# Mutating a nanobody against a DUF600 family protein

The target is a DUF600 family protein from Thermomonosporaceae.

Target sequence: MSEQLNPADQNRLLEEMTLVLVHSLPAAWQECVVVHRSVGSHGETLGQVRKVSGPGLPSLWTPPPALGELFARLRSGMYADGLGTWFSAKFRLTYPFSYQVEYDRENEPKWASPPPPDAYAEELRLHPRGAENVPDWLREKQQPSGGQ

Starting nanobody, numbered sequentially along the chain: QVQLVESGGGSVQAGGSLRLSCAASGYTGSSLAHGWFRQAPGKEREGVAALFWFSDFTYYADSVKGRFTVSLDNAKNTVYLQMNSLKPEDTALYYCAAVGSRDPSDSGEGDYKYWGQGTQVTVSA

Structure prediction before any mutation:
């Protein structure tokens, strides 16, 4: 049974994410974007940071492991019966504490590290969806065509 | 070894357009971030535009915002910089750069590690 998070609990996790970021981001940070993406037990968390000083281009930034754990709790807690959960979350933080978050429950993630094939079936076992709510890309990865 | 090769530079009159290309070779990891930098004579190198594939994020320096567009053809592993409404102030040697592989020992976390030799853009008044 998934532990569901009500909106207040979701907001508490997002605020906790903000605190983790503010305490780990490099000096002079101005804007941070973190993306978490997952299917089944496969997940990745990638970050980028822009600082107020220097030549002005954003750079990659590896988030602390605690951030990935918070995203995993949020993802599990946002499961909705028959609707699954999101595959990707984008968390945007602007100095000093302003954040926005976006979730994608439909589109295939742009994986940096592609999942193992069995992670896609695991996703539907862990976060079931009604057949009409399974995206085509996820349905296709359940049963490869040909002699399986 | 990752190699970046810029092309598409040249001379153009103010108000004109150019499209720079940056072909990557020897690259076997994900292309997580690409940047375009430029350096005019007697000036420090400055960032122009960046593209982060994983976040669908593009960034532009204020001086080029609205005139330049960065894009990626992931199948060809090629990054483009479309430069419109060019000004004499855009005259510079333009460099393509990429963030290094996913090596966790990469110094200066998130630094642009790979650089091309540059392509000259000259905009006459």
């Amino acid at each position: 049974m998934s532990e569901q998070l009500n909106p207040a609990d979701q907001n508490r996790l997002l605020e906790e994410m903000t605190l983790v970021l503010v305490h780990s981001l490099p000096a002079a940070w101005q804007e941070c974007v973190v993306v978490h993406r997952s299917v089944g037990s496969h997940g990745e968390t990638l970050g980028q940071v822009r600082k107020v000083s220097g030549p002005g281009l954003p750079s990659l930034w590896t988030p602390p492991p605690a951030l990935g754990e918070l995203f995993a709790r949020l993802r599990s807690g946002m499961y909705a019966d028959g609707l699954g959960t999101w595959f990707s979350a984008k968390f945007r933080l602007t100095y000093p504490f302003s954040y926005q978050v976006e979730y994608d429950r439909e589109n295939e993630p742009k994986w940096a590290s592609p999942p193992p094939p069995d992670a896609y079936a695991e996703e539907l076992r862990l976060h079931p969806r009604g057949a009409e709510n399974v995206p085509d890309w996820l349905r296709e990865k359940q049963q490869p065509s040909g002699g399986q | 070894q990752v190699q970046l090769v810029e092309s598409g530079g040249g001379s153009v009159q103010a108000g004109g357009s150019l499209r720079l290309s940056c072909a990557a070779s020897g690259y076997t990891g994900s292309s997580l971030a690409h940047g375009w930098f430029r350096q005019a004579p007697g000036k420090e190198r400055e960032g122009v535009a960046a593209l982060f594939w994983f976040s669908d994020f593009t960034y532009y320096a204020d001086s080029v915002k609205g005139r330049f567009t960065v894009s990626l053809d992931n199948a060809k592993n090629t990054v483009y910089l479309q430069m419109n409404s060019l000004k004499p102030e855009d005259t510079a040697l333009y460099y393509c750069a990429a963030v290094g592989s996913r090596d966790p020992s990469d110094s200066g976390e998130g630094d642009y590690k790979y650089w091309g030799q540059g392509t000259q853009v000259t905009v006459s008044a």

All structures and binding effects described here are computed predictions, and none is an experimental measurement.

## Candidate 1: A50R

A50R, in the nanobody's CDR2, is predicted to weaken binding greatly relative to the starting design. Ala50 rests its methyl group against target Leu57, whereas the arginine variant yields no reliable bound structure. A long, charged side chain probably fits poorly against this nonpolar spot. The starting design remains the current lead.

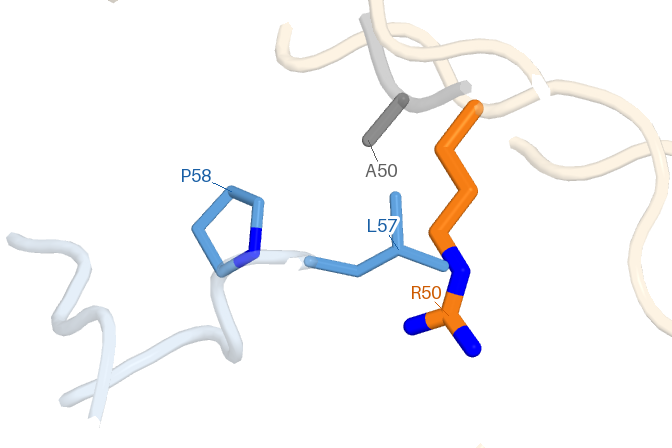
A50R, with the old side chain in gray, the new one in orange, and target Leu57 and Pro58 in blue. These views use one predicted model apiece and draw its polar contacts as dashes; only those that persist from model to model count as bonds in the text.

## Candidate 2: F52V and F57T

The CDR2 mutations F52V and F57T leave predicted binding essentially unchanged. Phe52 spans target Gln48, Pro58, Ser59 and Leu60, while the smaller valine reaches only Gln48 and Pro58. Thr57 replaces aromatic packing against target Gln48 and Arg92 with a hydrogen bond to Gln48.

Binder Ala33 and Ala50 pick up contacts with target Leu60 and Pro58, respectively, but binder Gly47 loses its backbone hydrogen bond to target Pro55. Gains and losses appear to cancel, and the current lead stays.

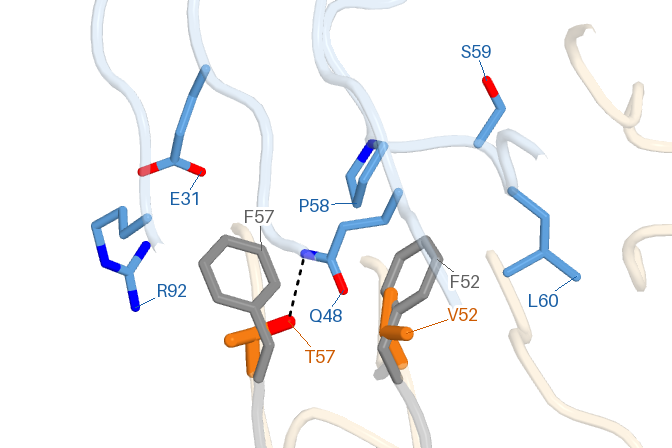
F52V and F57T beside target Glu31, Gln48, Pro58, Ser59, Leu60 and Arg92.

## Candidate 3: L32W, A50V and G110I

The calculation strongly disfavors L32W, A50V and G110I, which enlarge a side chain in each CDR. Trp32 extends beyond target Leu60 to Leu46 and Ala112, and Val50 touches target Pro58 as well as Leu57. Ile110 keeps the backbone hydrogen bond to target Leu60 and adds packing there.

Binder Tyr112, however, loses contact with target Leu57. The extra bulk may disturb the fit, though no single mutation can be blamed. Touching more of the target does not guarantee a better design.

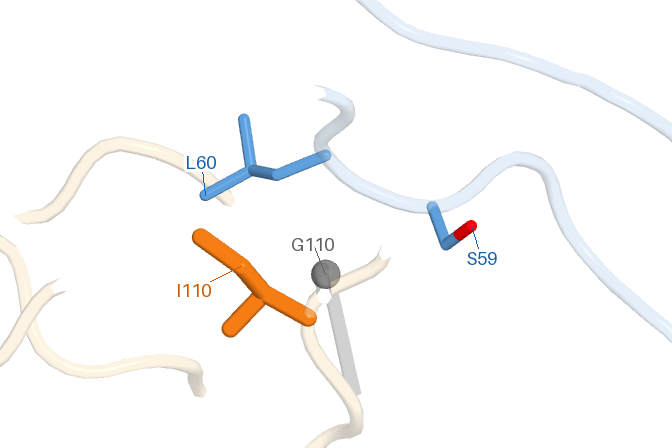
G110I next to target Ser59 and Leu60.

## Candidate 4: G110S

G110S, in CDR3, makes no appreciable difference to predicted binding and is not kept. Serine preserves glycine's backbone hydrogen bond to target Leu60 and also leans against that residue. Binder Leu32 gains contact with target Leu46, and binder Glu109 with target Ser59. A small side chain seems tolerable here, plausibly because the hydrogen bond needs only the main chain.

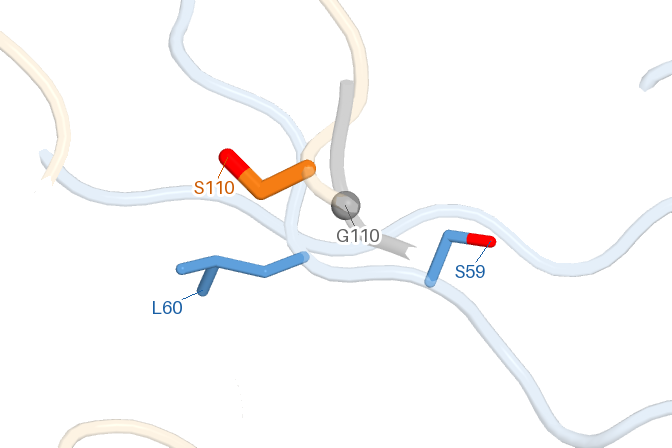
G110S with target Ser59 and Leu60.

## Candidate 5: F52R and D56R

Together, F52R and D56R are predicted to destabilize the complex severely. The nanobody can no longer be placed with confidence, so only the old contacts offer clues. In CDR2, Phe52 lies against target Pro58 and Leu60, and Asp56 forms a salt bridge with target Lys110. Arginines would bring charge to a largely nonpolar site and turn an attraction into a likely repulsion. Either could be costly.

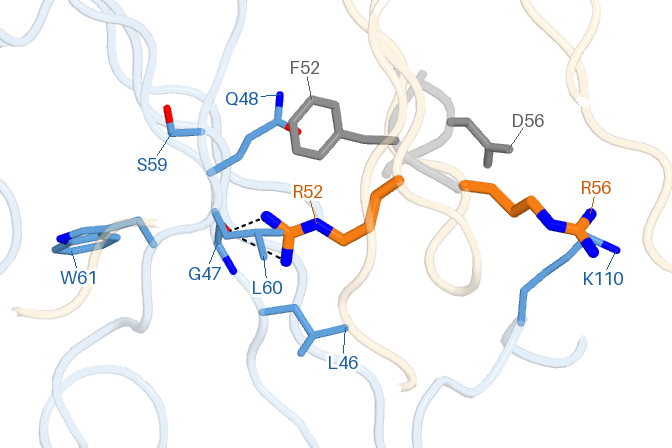
F52R and D56R among target residues including Gln48, Leu60 and Lys110.

## Candidate 6: F52K

F52K alone is strongly disfavored by the calculation. Again, no dependable binding geometry emerges. This candidate isolates position 52: exchanging its ring for a charged chain is enough to do the damage. A likely reason is that lysine's amino group would have to shed water near target Pro58 and Leu60 without adequate compensation.

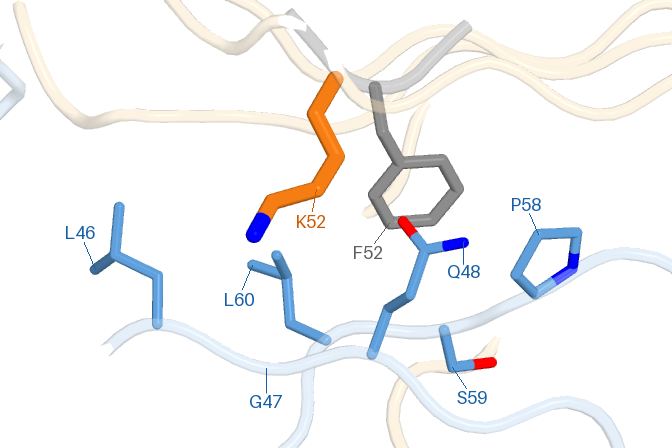
F52K near target Leu46 to Gln48 and Pro58 to Leu60.

## Candidate 7: L32Y, F54Y and G110M

Combining L32Y, F54Y and G110M is predicted to weaken binding. In CDR1, Tyr32 loses the contact that leucine makes with target Leu60. In CDR2, Phe54 nestles among target Val35, Leu46, Gly47 and Leu60. Tyr54 retains the backbone hydrogen bond to target Arg37 but lies against only Leu46 and Ala112, suggesting that its hydroxyl suits the hydrophobic patch poorly.

Met110 keeps its backbone bond to target Leu60 and adds packing. The individual effects cannot be separated.

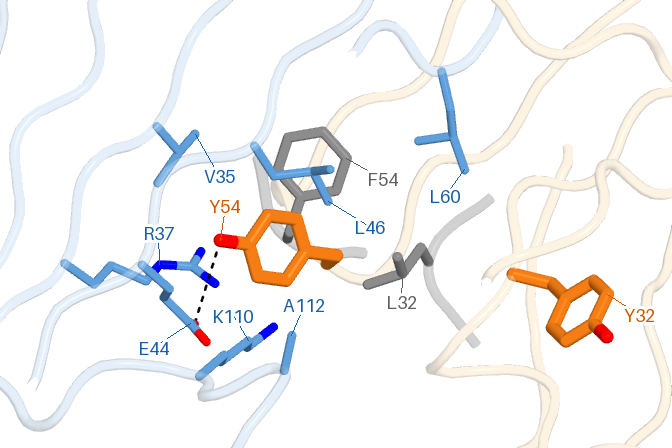
F54Y and L32Y with target residues including Val35, Arg37, Leu46, Leu60 and Ala112.

## Candidate 8: S30A, D56G and E109D

The set S30A, D56G and E109D is disfavored by the calculation. Binder position 30 has no lasting target contact as either residue. Gly56 gives up the salt bridge to target Lys110, and the shorter Asp109 loses glutamate's glancing contacts with target Ser59, Leu60 and Trp61. Binder Tyr112 also separates from target Leu57. The missing salt bridge is a plausible cause, but it is not tested alone.

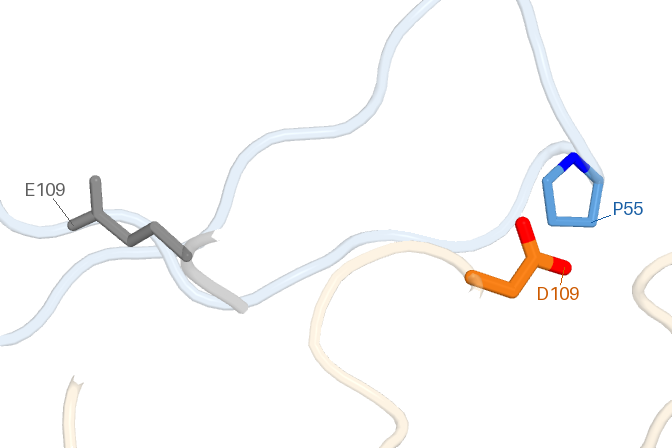
E109D and target Pro55, with the old binder superimposed on the new pose.

## Candidate 9: P104K and D106L

P104K and D106L, both in CDR3, are predicted to strengthen binding. Neither original residue engages the target consistently. Lys104 now lies against target Leu46, presumably through its hydrocarbon stem, and Leu106 grazes target Thr62.

Elsewhere, binder Ser105 gains a backbone hydrogen bond to Thr62, binder Ser30 bonds to the backbone of target Ala112, and binder Leu32 reaches Leu46. Removing a rigid proline and a negative charge may let the loop settle closer. Both mutations are carried forward in the current lead.

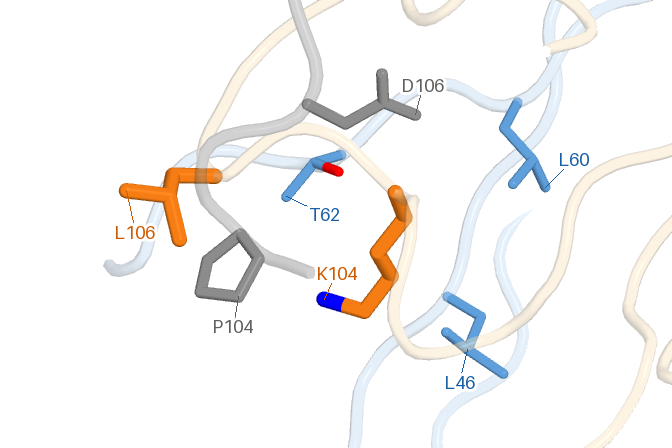
P104K and D106L near target Leu46, Leu60 and Thr62, with the old binder superimposed on the new pose.

## Candidate 10: F54I and Y59R

Relative to the updated lead, F54I with Y59R is predicted to weaken binding sharply. No trustworthy arrangement of the complex is found. In the current lead, Phe54 covers the patch around target Val35, Leu46 and Leu60, while Tyr59 lies along target Arg50, Leu57 and Pro58. Branched isoleucine may fail to replace a flat ring, and arginine may be repelled by target Arg50. Either CDR2 mutation could be responsible.

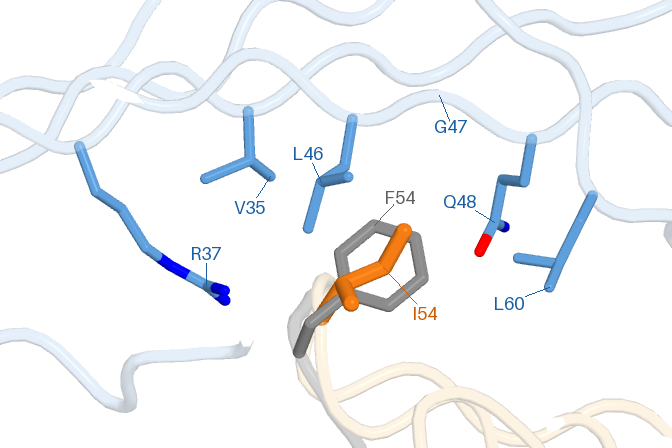
F54I amid target Val35, Arg37, Leu46, Gly47, Gln48 and Leu60.

## Candidate 11: F52V, F57T and G100T

F52V and F57T, now joined by G100T in CDR3, are predicted to stabilize the complex. Val52 keeps target Gln48 and Leu60 while releasing Pro58 and Ser59, and Thr57 trades packing on Gln48 for a hydrogen bond. Position 100 makes no persistent target contact before or after.

The nanobody also shifts. Its Trp53 gains a backbone hydrogen bond to target Lys110 and contact with Trp111, and its Tyr59 hydrogen-bonds to target Glu31. In exchange, binder Ser30, Leu32 and Phe37 let go of target Ala112, Leu46 and Leu57, respectively.

Smaller side chains may permit this new seating. Since the same pair is neutral in candidate 2, the benefit could depend on Thr100, the earlier CDR3 mutations, or both. All three mutations enter the current lead.

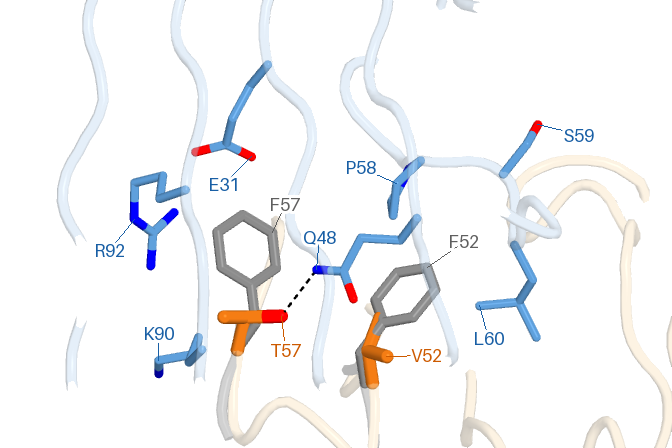
F52V and F57T with target residues including Glu31, Gln48, Pro58 and Leu60.

## Candidate 12: S55F, R102I and L106F

The calculation heavily disfavors S55F, R102I and L106F. Phe55 spreads over target Val33 to Val35, Leu46 and Gly47, but sacrifices serine's hydrogen bond to Gln48. Ile102 touches target Leu60 and Trp61 in addition to Leu46.

In the current lead, Leu106 sits against target Pro58 and Leu60 and shares a backbone hydrogen bond with Pro58. Phe106 instead meets target Pro26, Val49, Lys51 and Trp61. The nanobody moves, and its Val52 loses Gln48 and Leu60. The new hydrophobic contacts seem to come at the expense of a better-matched arrangement.

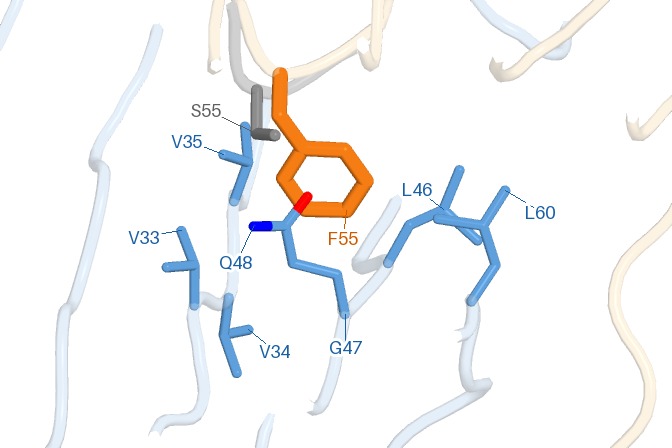
S55F beside target Val33 to Val35, Leu46 to Gln48, and Leu60.

## Candidate 13: S31I

S31I, in CDR1, is favored by the calculation and joins the current lead. Neither serine nor isoleucine holds a steady contact with the target. The gain belongs to this mutation alone, but the contacts do not explain it.

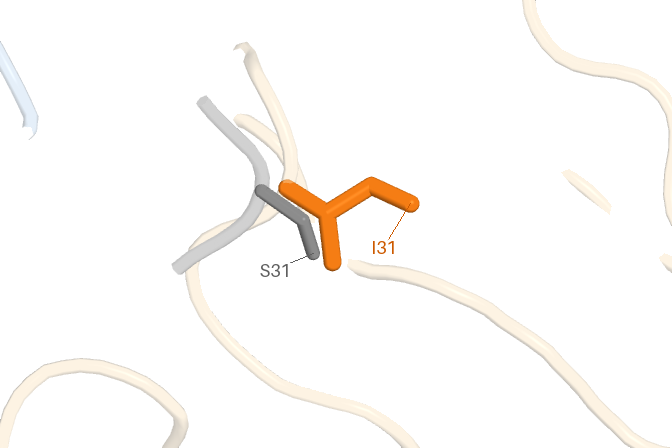
S31I, with no target residue near enough to be drawn.

## Candidate 14: L32F, F54E and S107P

L32F, F54E and S107P are predicted to destabilize the complex greatly. Phe32 reaches target Gln48 and Ser59 as well as Leu60. Glu54 keeps the backbone hydrogen bond to target Arg37, but retains only Leu46 from phenylalanine's patch. In CDR3, Pro107 loses serine's contacts with target Pro55 and Leu57.

The binding position changes, restoring some framework contacts while pulling binder Trp53 away from target Lys110. A carboxylate on a hydrophobic surface is a likely liability, although the other mutations may contribute.

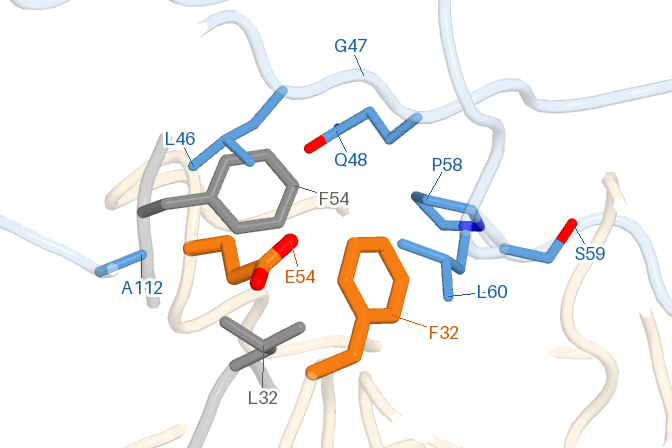
F54E and L32F near target residues including Leu46, Gln48, Ser59 and Leu60.

## Candidate 15: V52N

V52N is predicted to weaken binding by a large margin. Valine touches target Gln48 and Leu60, whereas asparagine stays against Gln48, hydrogen-bonds to it and leaves Leu60. Neighboring binder Trp53 loses its backbone bond to target Lys110 and its contact with Trp111. Valine and asparagine are similar in size, so polarity is the likely problem: the added hydrogen bond apparently cannot repay the lost interactions.

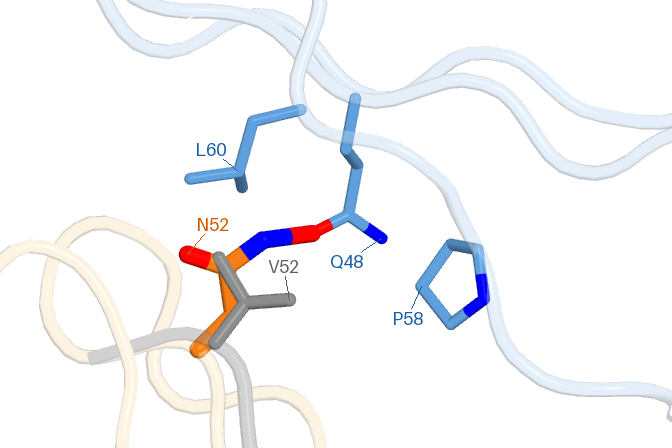
V52N with target Gln48, Pro58 and Leu60.

## The resulting design

Candidate 13 is the best overall and is predicted to bind far more strongly than the starting nanobody. It carries S31I, F52V, F57T, G100T, P104K and D106L, and its interface is modelled with confidence.

Final sequence: QVQLVESGGGSVQAGGSLRLSCAASGYTGSILAHGWFRQAPGKEREGVAALVWFSDTTYYADSVKGRFTVSLDNAKNTVYLQMNSLKPEDTALYYCAAVTSRDKSLSGEGDYKYWGQGTQVTVSA

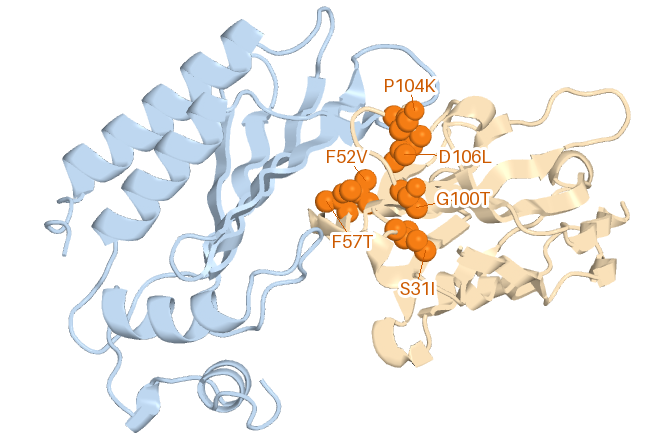
The whole final complex, with the target in pale blue, the binder in pale orange and the mutated side chains as orange spheres.

## What this target wants from a binder

The predictions favor a CDR2 that combines nonpolar packing with well-placed polar groups. Binder position 52 needs a hydrophobic side chain, valine or phenylalanine, near target Leu60. Phe54 covers the patch around target Val35 and Leu46, Trp53 meets target Lys110 and Trp111, and Tyr59 lies along target Arg50, Leu57 and Pro58. The small hydroxyl residues Ser55 and Thr57 hydrogen-bond to target Gln48, while acidic Asp56 pairs with Lys110.

In the favored CDR3, binder Asp103, Lys104 and Leu106 make backbone hydrogen bonds along target Pro58 to Leu60, with Leu106 adding nonpolar contact. Binder Arg102 and Ser107 flank them, touching target Leu46 and Leu57, respectively. Isoleucine is preferred over serine at binder position 31 for reasons that remain unclear.

The clearest things to avoid, from single mutations, are arginine at binder position 50 and lysine or asparagine at 52. With less certainty, because the mutations come in groups, the predictions also disfavor replacing Phe54, Asp56 or Tyr59 and placing bulkier residues at 32 or 55, or large ones at 110.